The target is the flagella synthesis protein FlgN from Marinomonas, possibly one domain of it: MVPVEPIFARNKELLDSLSTLLDSERDALAQLSPEKILEISEQKQSILDELDSLNIKRHSLLLKFGIIDQKKAEEGQFKAWLQTQLENPRLNDLVLECEILLESCKVKNQSNEQILYIAQKRNKSLLEILKGTDKKSRVYTATGGTKPVSSKHTIGRA

The starting design is a 63-residue minibinder: MESKREELKKLAKKAKKEYKIFMKLIKENKDDEEIAEELKFLAIQGLLKSASLHSKWINFIDI

Predicted complex (target, then binder):
């Protein structure tokens, strides 16, 4: 028995967590809450890193057991091998569940991309208003001071 | 496709590091309300950029 079942079981857990996290992200983006967006960013990074690590581990196991011969066309070779495993209902169930969860995550992610675009536009507009107000007010106030107010303003360009 | 995923991962981590830099600058400039407010929205911009890069990364996940 090729020991890939624990990899898919962990993938399922991570995809389930990602699905829930994407719901939380939608709410955090709508509120433009930096603390929540940061927390979600940390958790997304962790989930995505572990999914990537599991993908590498899966590939190594499939190579070791001769299911795939190189990194080429590994999905086709794996799917063909999985057809020979129809008497292993647990593995086939896990693979199917992972595929369903991944598709659900991609649908939620697509919706969140639209919300993110709106949030980015709003944040950019607020920043431009602050820069515009800042230039007019600071330039007038800074005539009693110096152009260093302008160089502090350029910090935001980094 | 794998090189595109690795590039997105690298850029997302960079954008998150930029957020931390801006938060540190806010503390260093807290007596200048105009600069601190501008830095706040620049920090949020970094977070939103990181989220956008993560969203692109999710599109490349396979199992």
């Amino acid at each position: 028995m090729v020991p890939v079942e624990p990899i898919f079981a962990r993938n399922k857990e991570l995809l389930d967590s990602l699905s829930t996290l994407l719901d939380s992200e939608r709410d955090a983006l709508a509120q433009l809450s930096p603390e929540k967006i940061l927390e979600i960013s940390e958790q997304k990074q962790s989930i995505l890193d572990e999914l990537d690590s599991l993908n590498i581990k899966r590939h190594s196991l499939l190579l070791k057991f001769g299911i795939i011969d190189q990194k080429k066309a590994e999905e086709g070779q794996f799917k063909a091998w999985l057809q020979t495993q129809l008497e292993n209902p647990r593995l086939n169930d896990l693979v199917l569940e992972c595929e369903i969860l991944l598709e659900s995550c991609k649908v939620k992610n697509q919706s969140n991309e639209q919300i993110l675009y709106i949030a980015q536009k709003r944040n950019k507009s607020l920043l431009e208003i602050l820069k515009g107000t800042d230039k007019k007010s600071r330039v007038y106030t800074a005539t009693g001071g110096t152009k260093p107010v302008s160089s502090k303003h350029t910090i935001g360009r980094a | 496709m794998e090189s595109k995923r690795e590039e997105l991962k690298k850029l997302a981590k960079k954008a998150k590091k930029e957020y931390k830099i801006f938060m540190k600058l806010i503390k260093e400039n807290k007596d200048d309300e105009e600069i601190a407010e501008e830095l706040k929205f620049l920090a949020i911009q970094g977070l939103l950029k990181s989220a956008s890069l993560h969203s692109k990364w999710i599109n490349f996940i396979d199992i």

The site is largely helical, with nonpolar patches around the target's Leu38, Leu102, Leu116 and Leu127 among polar and charged residues. The binder's second helix and tail lie along it, while its first helix meets an acidic stretch. Residues below are the binder's unless marked as the target's. All structures and effects on binding are computational predictions, not measurements.

## Variant 1

What does E34K/H54Q do? It is predicted to stabilize the complex and becomes the parent sequence. Gln54 keeps histidine's hydrogen bond to target Gln45 and adds others to target Ser41 and Lys44. Lys34 removes a negative charge beside target Asp134. Either change could explain the gain.

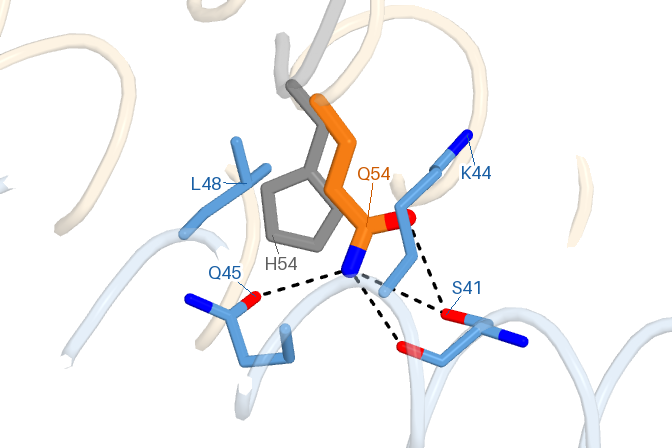
H54Q with target Ser41, Lys44 and Gln45, showing the old side chain gray, the new orange and target residues blue. The close-ups each come from a single predicted structure, whose polar contacts are dashed; a bond that most other predictions lack is treated as absent in the text.

## Variant 2

How does E38D/L48I/K49F/Q54R fare? It is predicted to bind far worse. No reliable pose emerges, so new contacts are unknown. Arginine may fit poorly where Gln54 bonds to the positively charged target Lys44.

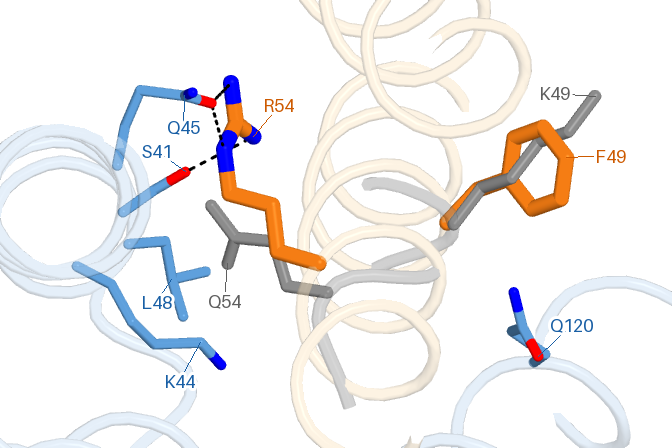
Q54R and K49F with target Ser41, Lys44, Gln45 and Gln120.

## Variant 3

What follows from K13T/L47M/S55G/I61Y? A weaker binder is expected. Gly55 loses the side-chain hydrogen bond to target Asn109, while Thr13 and Met47 lose packing against target Gln45 and Leu38, respectively. These losses may outweigh Tyr61's new hydrogen bond to target Asn55.

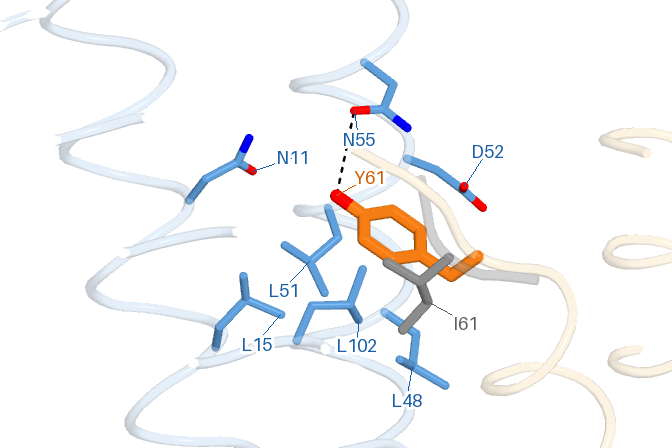
I61Y with target Leu51, Asn55 and Leu102.

## Variant 4

What about L39A/I44H? Predicted binding is about the same, and the parent sequence stays. Position 39 has no lasting contact either way, and His44 only grazes target Asn123, where isoleucine packed.

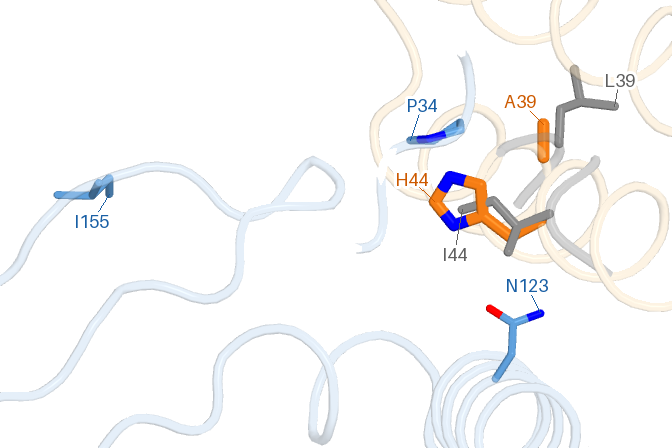
I44H and L39A with target Pro34 and Asn123.

## Variant 5

How does K20A/I35N/L48I affect the complex? It is predicted to destabilize it. Ala20 gives up a salt bridge to target Glu42, and Asn35 loses contact with target His153. Ile48 still meets target Ala119 and Gln120, though its branching may suit a helix less well.

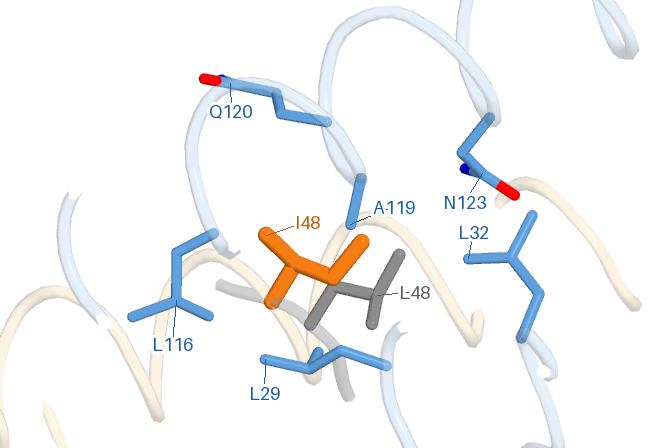
L48I with target Leu116, Ala119 and Gln120.

## Variant 6

What happens with L25W/L47V/I63K? The variant is predicted to bind worse. Lys63 pairs with target Glu99 but approaches target Lys79 and loses packing against target Leu15, Cys98 and Leu102, plausibly a poor trade. Val47 keeps leucine's partners, and Trp25 finds new ones around target Tyr140.

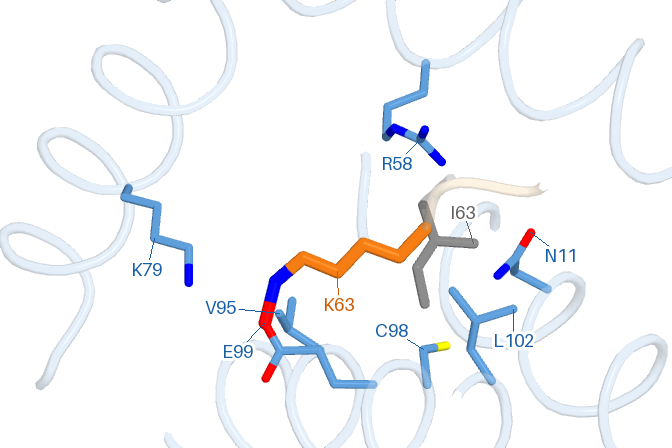
I63K with target Lys79, Glu99 and Leu102.

## Variant 7

Where does E6N/K13R/E38R/Q45E lead? Predicted stability holds level. Arg13 and Arg38 form salt bridges to target Asp49 and Asp134, and Asn6 removes a like charge near target Asp52. The contacts do not explain why better charge matching brings no gain.

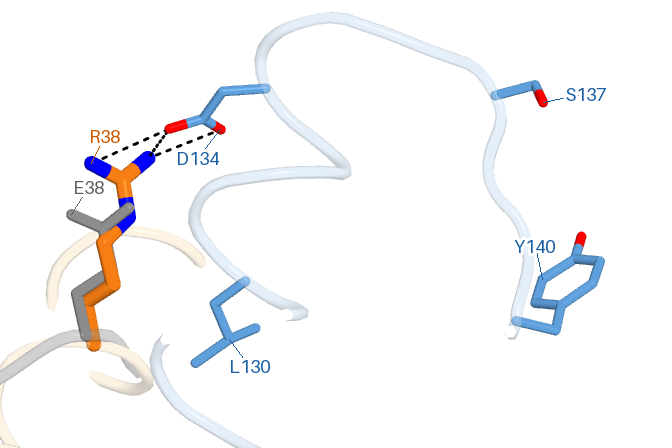
E38R with target Leu130 and Asp134.

## Variant 8

How does K20F/F41L/I44M/I61V compare? It is expected to be a stronger binder, and all four changes carry forward. Phe20 trades the salt bridge with target Glu42 for packing against target Leu38, and Met44 reaches target Pro34. The smaller Leu41 and Val61 lose target Leu130 and Leu48, respectively. The added nonpolar contact may help, but no change is isolated.

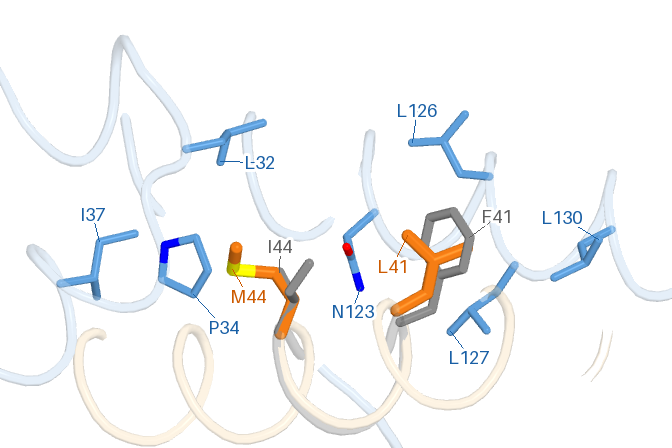
F41L and I44M with target Pro34, Asn123, Leu126 and Leu127.

## Variant 9

What about E2Q/G46A/A51V? It is predicted to bind better and becomes the parent sequence. Val51 presents more nonpolar surface than alanine to target Leu116, which Ser52 now also touches. Positions 2 and 46 make no stable target contact, though alanine may steady the second helix better than glycine. The credit cannot be divided.

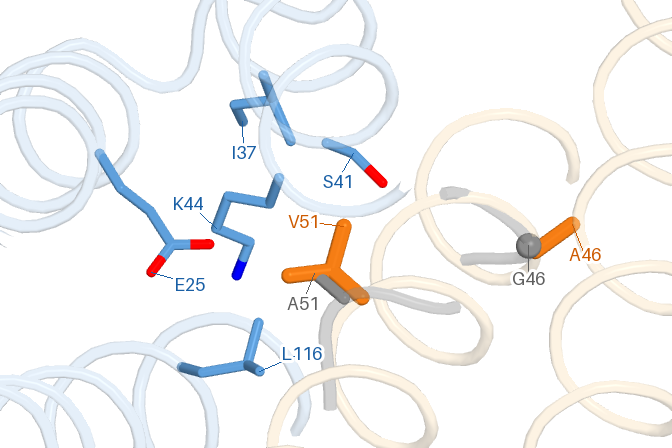
A51V and G46A with target Ile37, Ser41 and Leu116.

## Variant 10

What does L42E/D62E do? Little difference in binding is predicted. Glu42 keeps leucine's contact with target Leu127 and adds a salt bridge to target Lys131, perhaps worth little in competition with water. Position 62 remains peripheral.

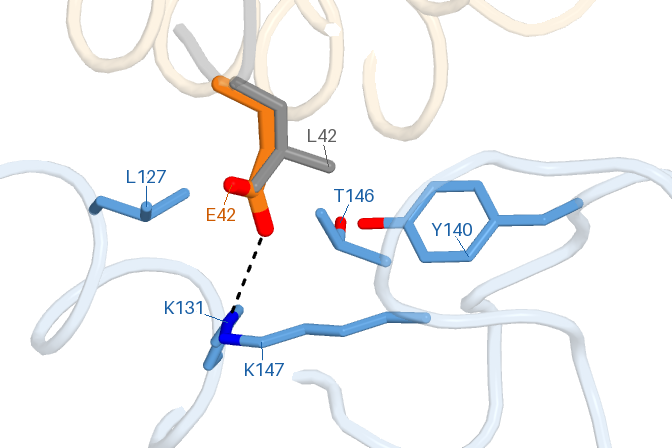
L42E with target Leu127 and Lys131.

## Variant 11

How does K40E/S50L/I63V fare? A comparable binder is expected. Leu50 gains contact with target Ser41, but Gln54 loses a hydrogen bond there, possibly cancelling the benefit. Val63 preserves packing against target Cys98 and Leu102, and position 40 stays off the interface.

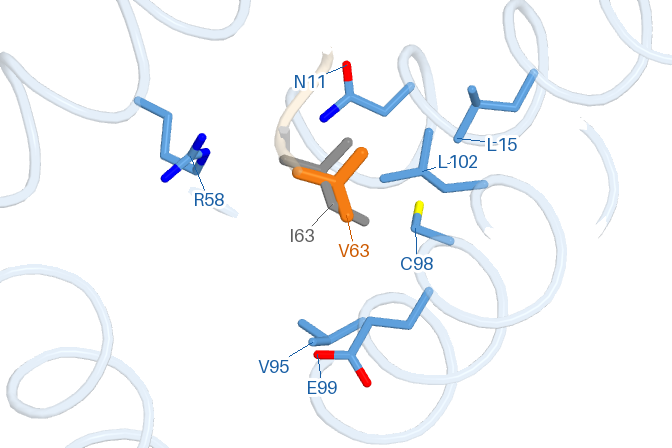
I63V with target Asn11, Cys98 and Leu102.

## Variant 12

What comes of L42E/N59K/I63V? The complex is predicted to be about as stable. Glu42 and Lys59 gain salt bridges to target Lys131 and Glu113, while Val63 loses the backbone hydrogen bond to target Arg58. Extra charge pairs again bring no net gain.

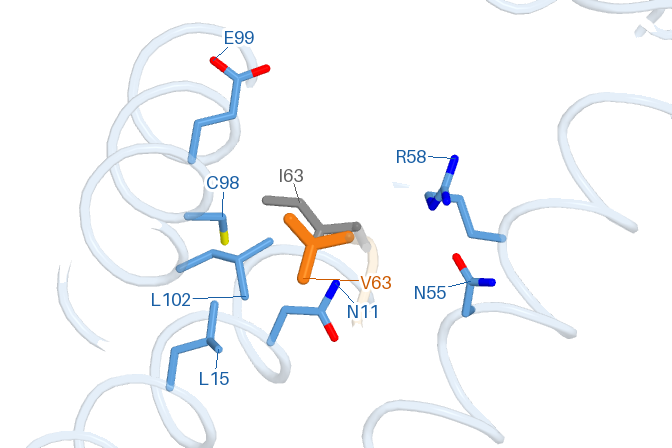
I63V with target Arg58, Cys98 and Leu102.

## Variant 13

What happens with F20S/S52P/D62S? A far weaker binder is expected. Pro52 still touches target Leu116, but proline lacks a backbone amide hydrogen and probably disturbs the second helix. Ser20 also abandons target Leu38, and Ser62's new hydrogen bond to target Asn55 apparently cannot compensate.

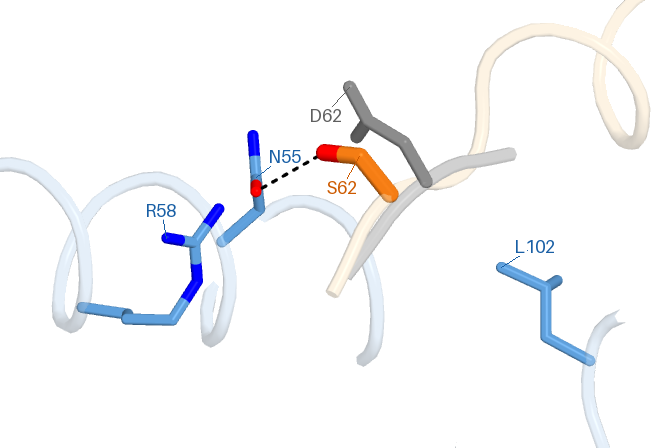
D62S with target Asn55, Arg58 and Leu102.

## Variant 14

How does E38R/L41F/K56R compare? Predicted binding hardly moves. Arg38 turns a like-charge approach to target Asp134 into a salt bridge but leaves target Leu130, which Phe41 picks up. Arg56, like lysine, only brushes target Glu113.

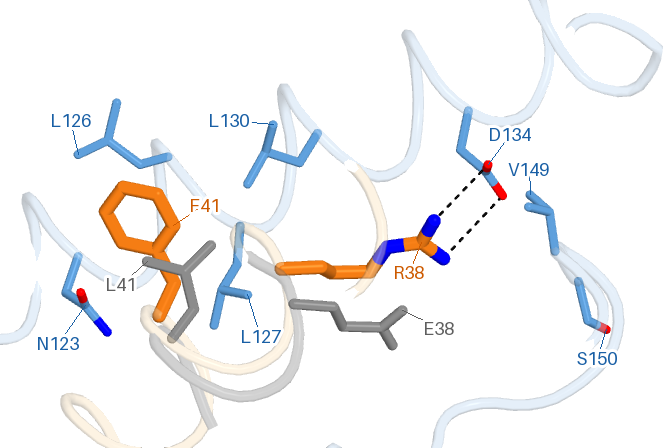
L41F and E38R with target Leu127, Leu130 and Asp134.

## Variant 15

Where does K34Y/E37K/V61I lead? It is predicted to bind about equally well. Tyr34 forfeits the salt bridge to target Asp134, while Ile61 regains target Leu48. Position 37 rests against target Leu130 with either charge, suggesting that its carbon chain makes the contact.

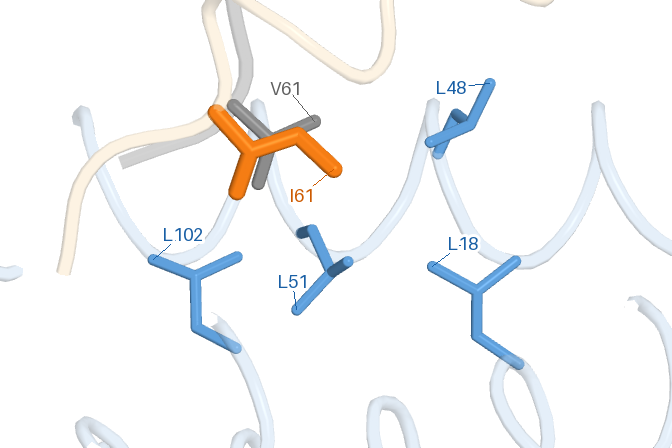
V61I with target Leu48 and Leu102.

## Variant 16

What follows from S55A/D62E? Predicted stability is essentially unchanged. Ala55 keeps the backbone hydrogen bond to target Asn109 and the packing against target Glu113, so serine's hydroxyl seems dispensable in this parent sequence. Position 62 again makes only glancing contact.

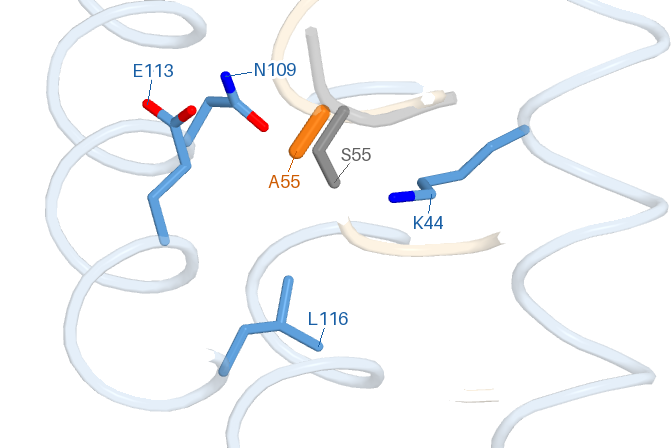
S55A with target Asn109 and Glu113.

## Variant 17

What does R5I/K34Y/L42E/I63V do? Similar binding is expected. Ile5 and Tyr34 lose salt bridges to target Asp52 and Asp134. In possible compensation, Lys9 switches to target Asp52, Tyr34 hydrogen-bonds to the target's backbone, and Glu42 pairs with target Lys131. Val63 stays against target Leu102.

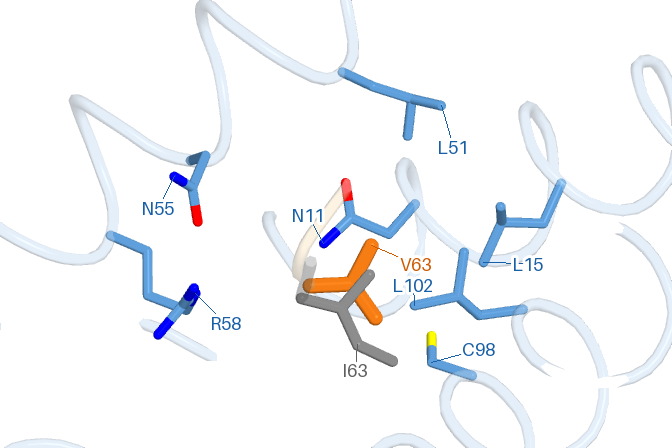
I63V with target Leu15, Cys98 and Leu102.

## What FlgN wants from a binder

The best design is variant 9, which carries E2Q/K20F/E34K/F41L/I44M/G46A/A51V/H54Q/I61V and is predicted to bind far better than the start: MQSKREELKKLAKKAKKEYFIFMKLIKENKDDEKIAEELKLLAMQALLKSVSLQSKWINFVDI

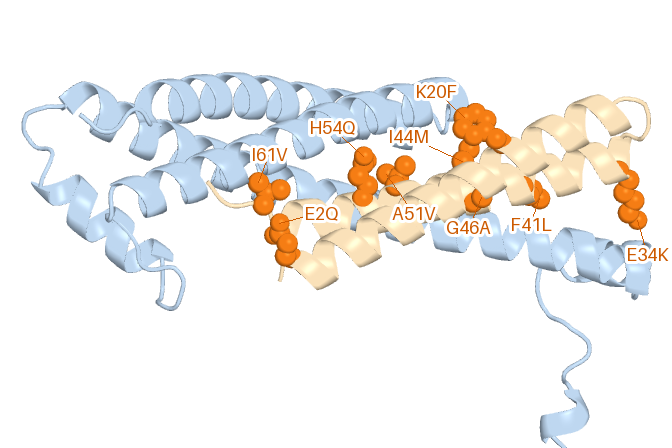
The final complex, with the target pale blue, the binder pale orange and side chains that differ from the start as orange spheres.

The predictions favor an unbroken second helix with a nonpolar face: Leu41 against target Leu126 and Leu127, Met44 and Leu47 around target Pro34, and Leu48 and Val51 against target Leu116. Phe20 covers target Leu38, while Trp57 and Ile58 cover target Leu48. Amid this packing, they favor a neutral hydrogen-bonding glutamine at 54, facing target Ser41, Lys44 and Gln45. In the tail, isoleucine or valine suits positions 61 and 63 beside target Leu102.

Extra salt bridges generally offer little predicted gain. The predictions argue most against variants with proline at 52 or arginine at 54, and also against those with isoleucine at 48, glycine at 55 or lysine at 63. Each of these comes with other changes, so its individual cost remains an inference.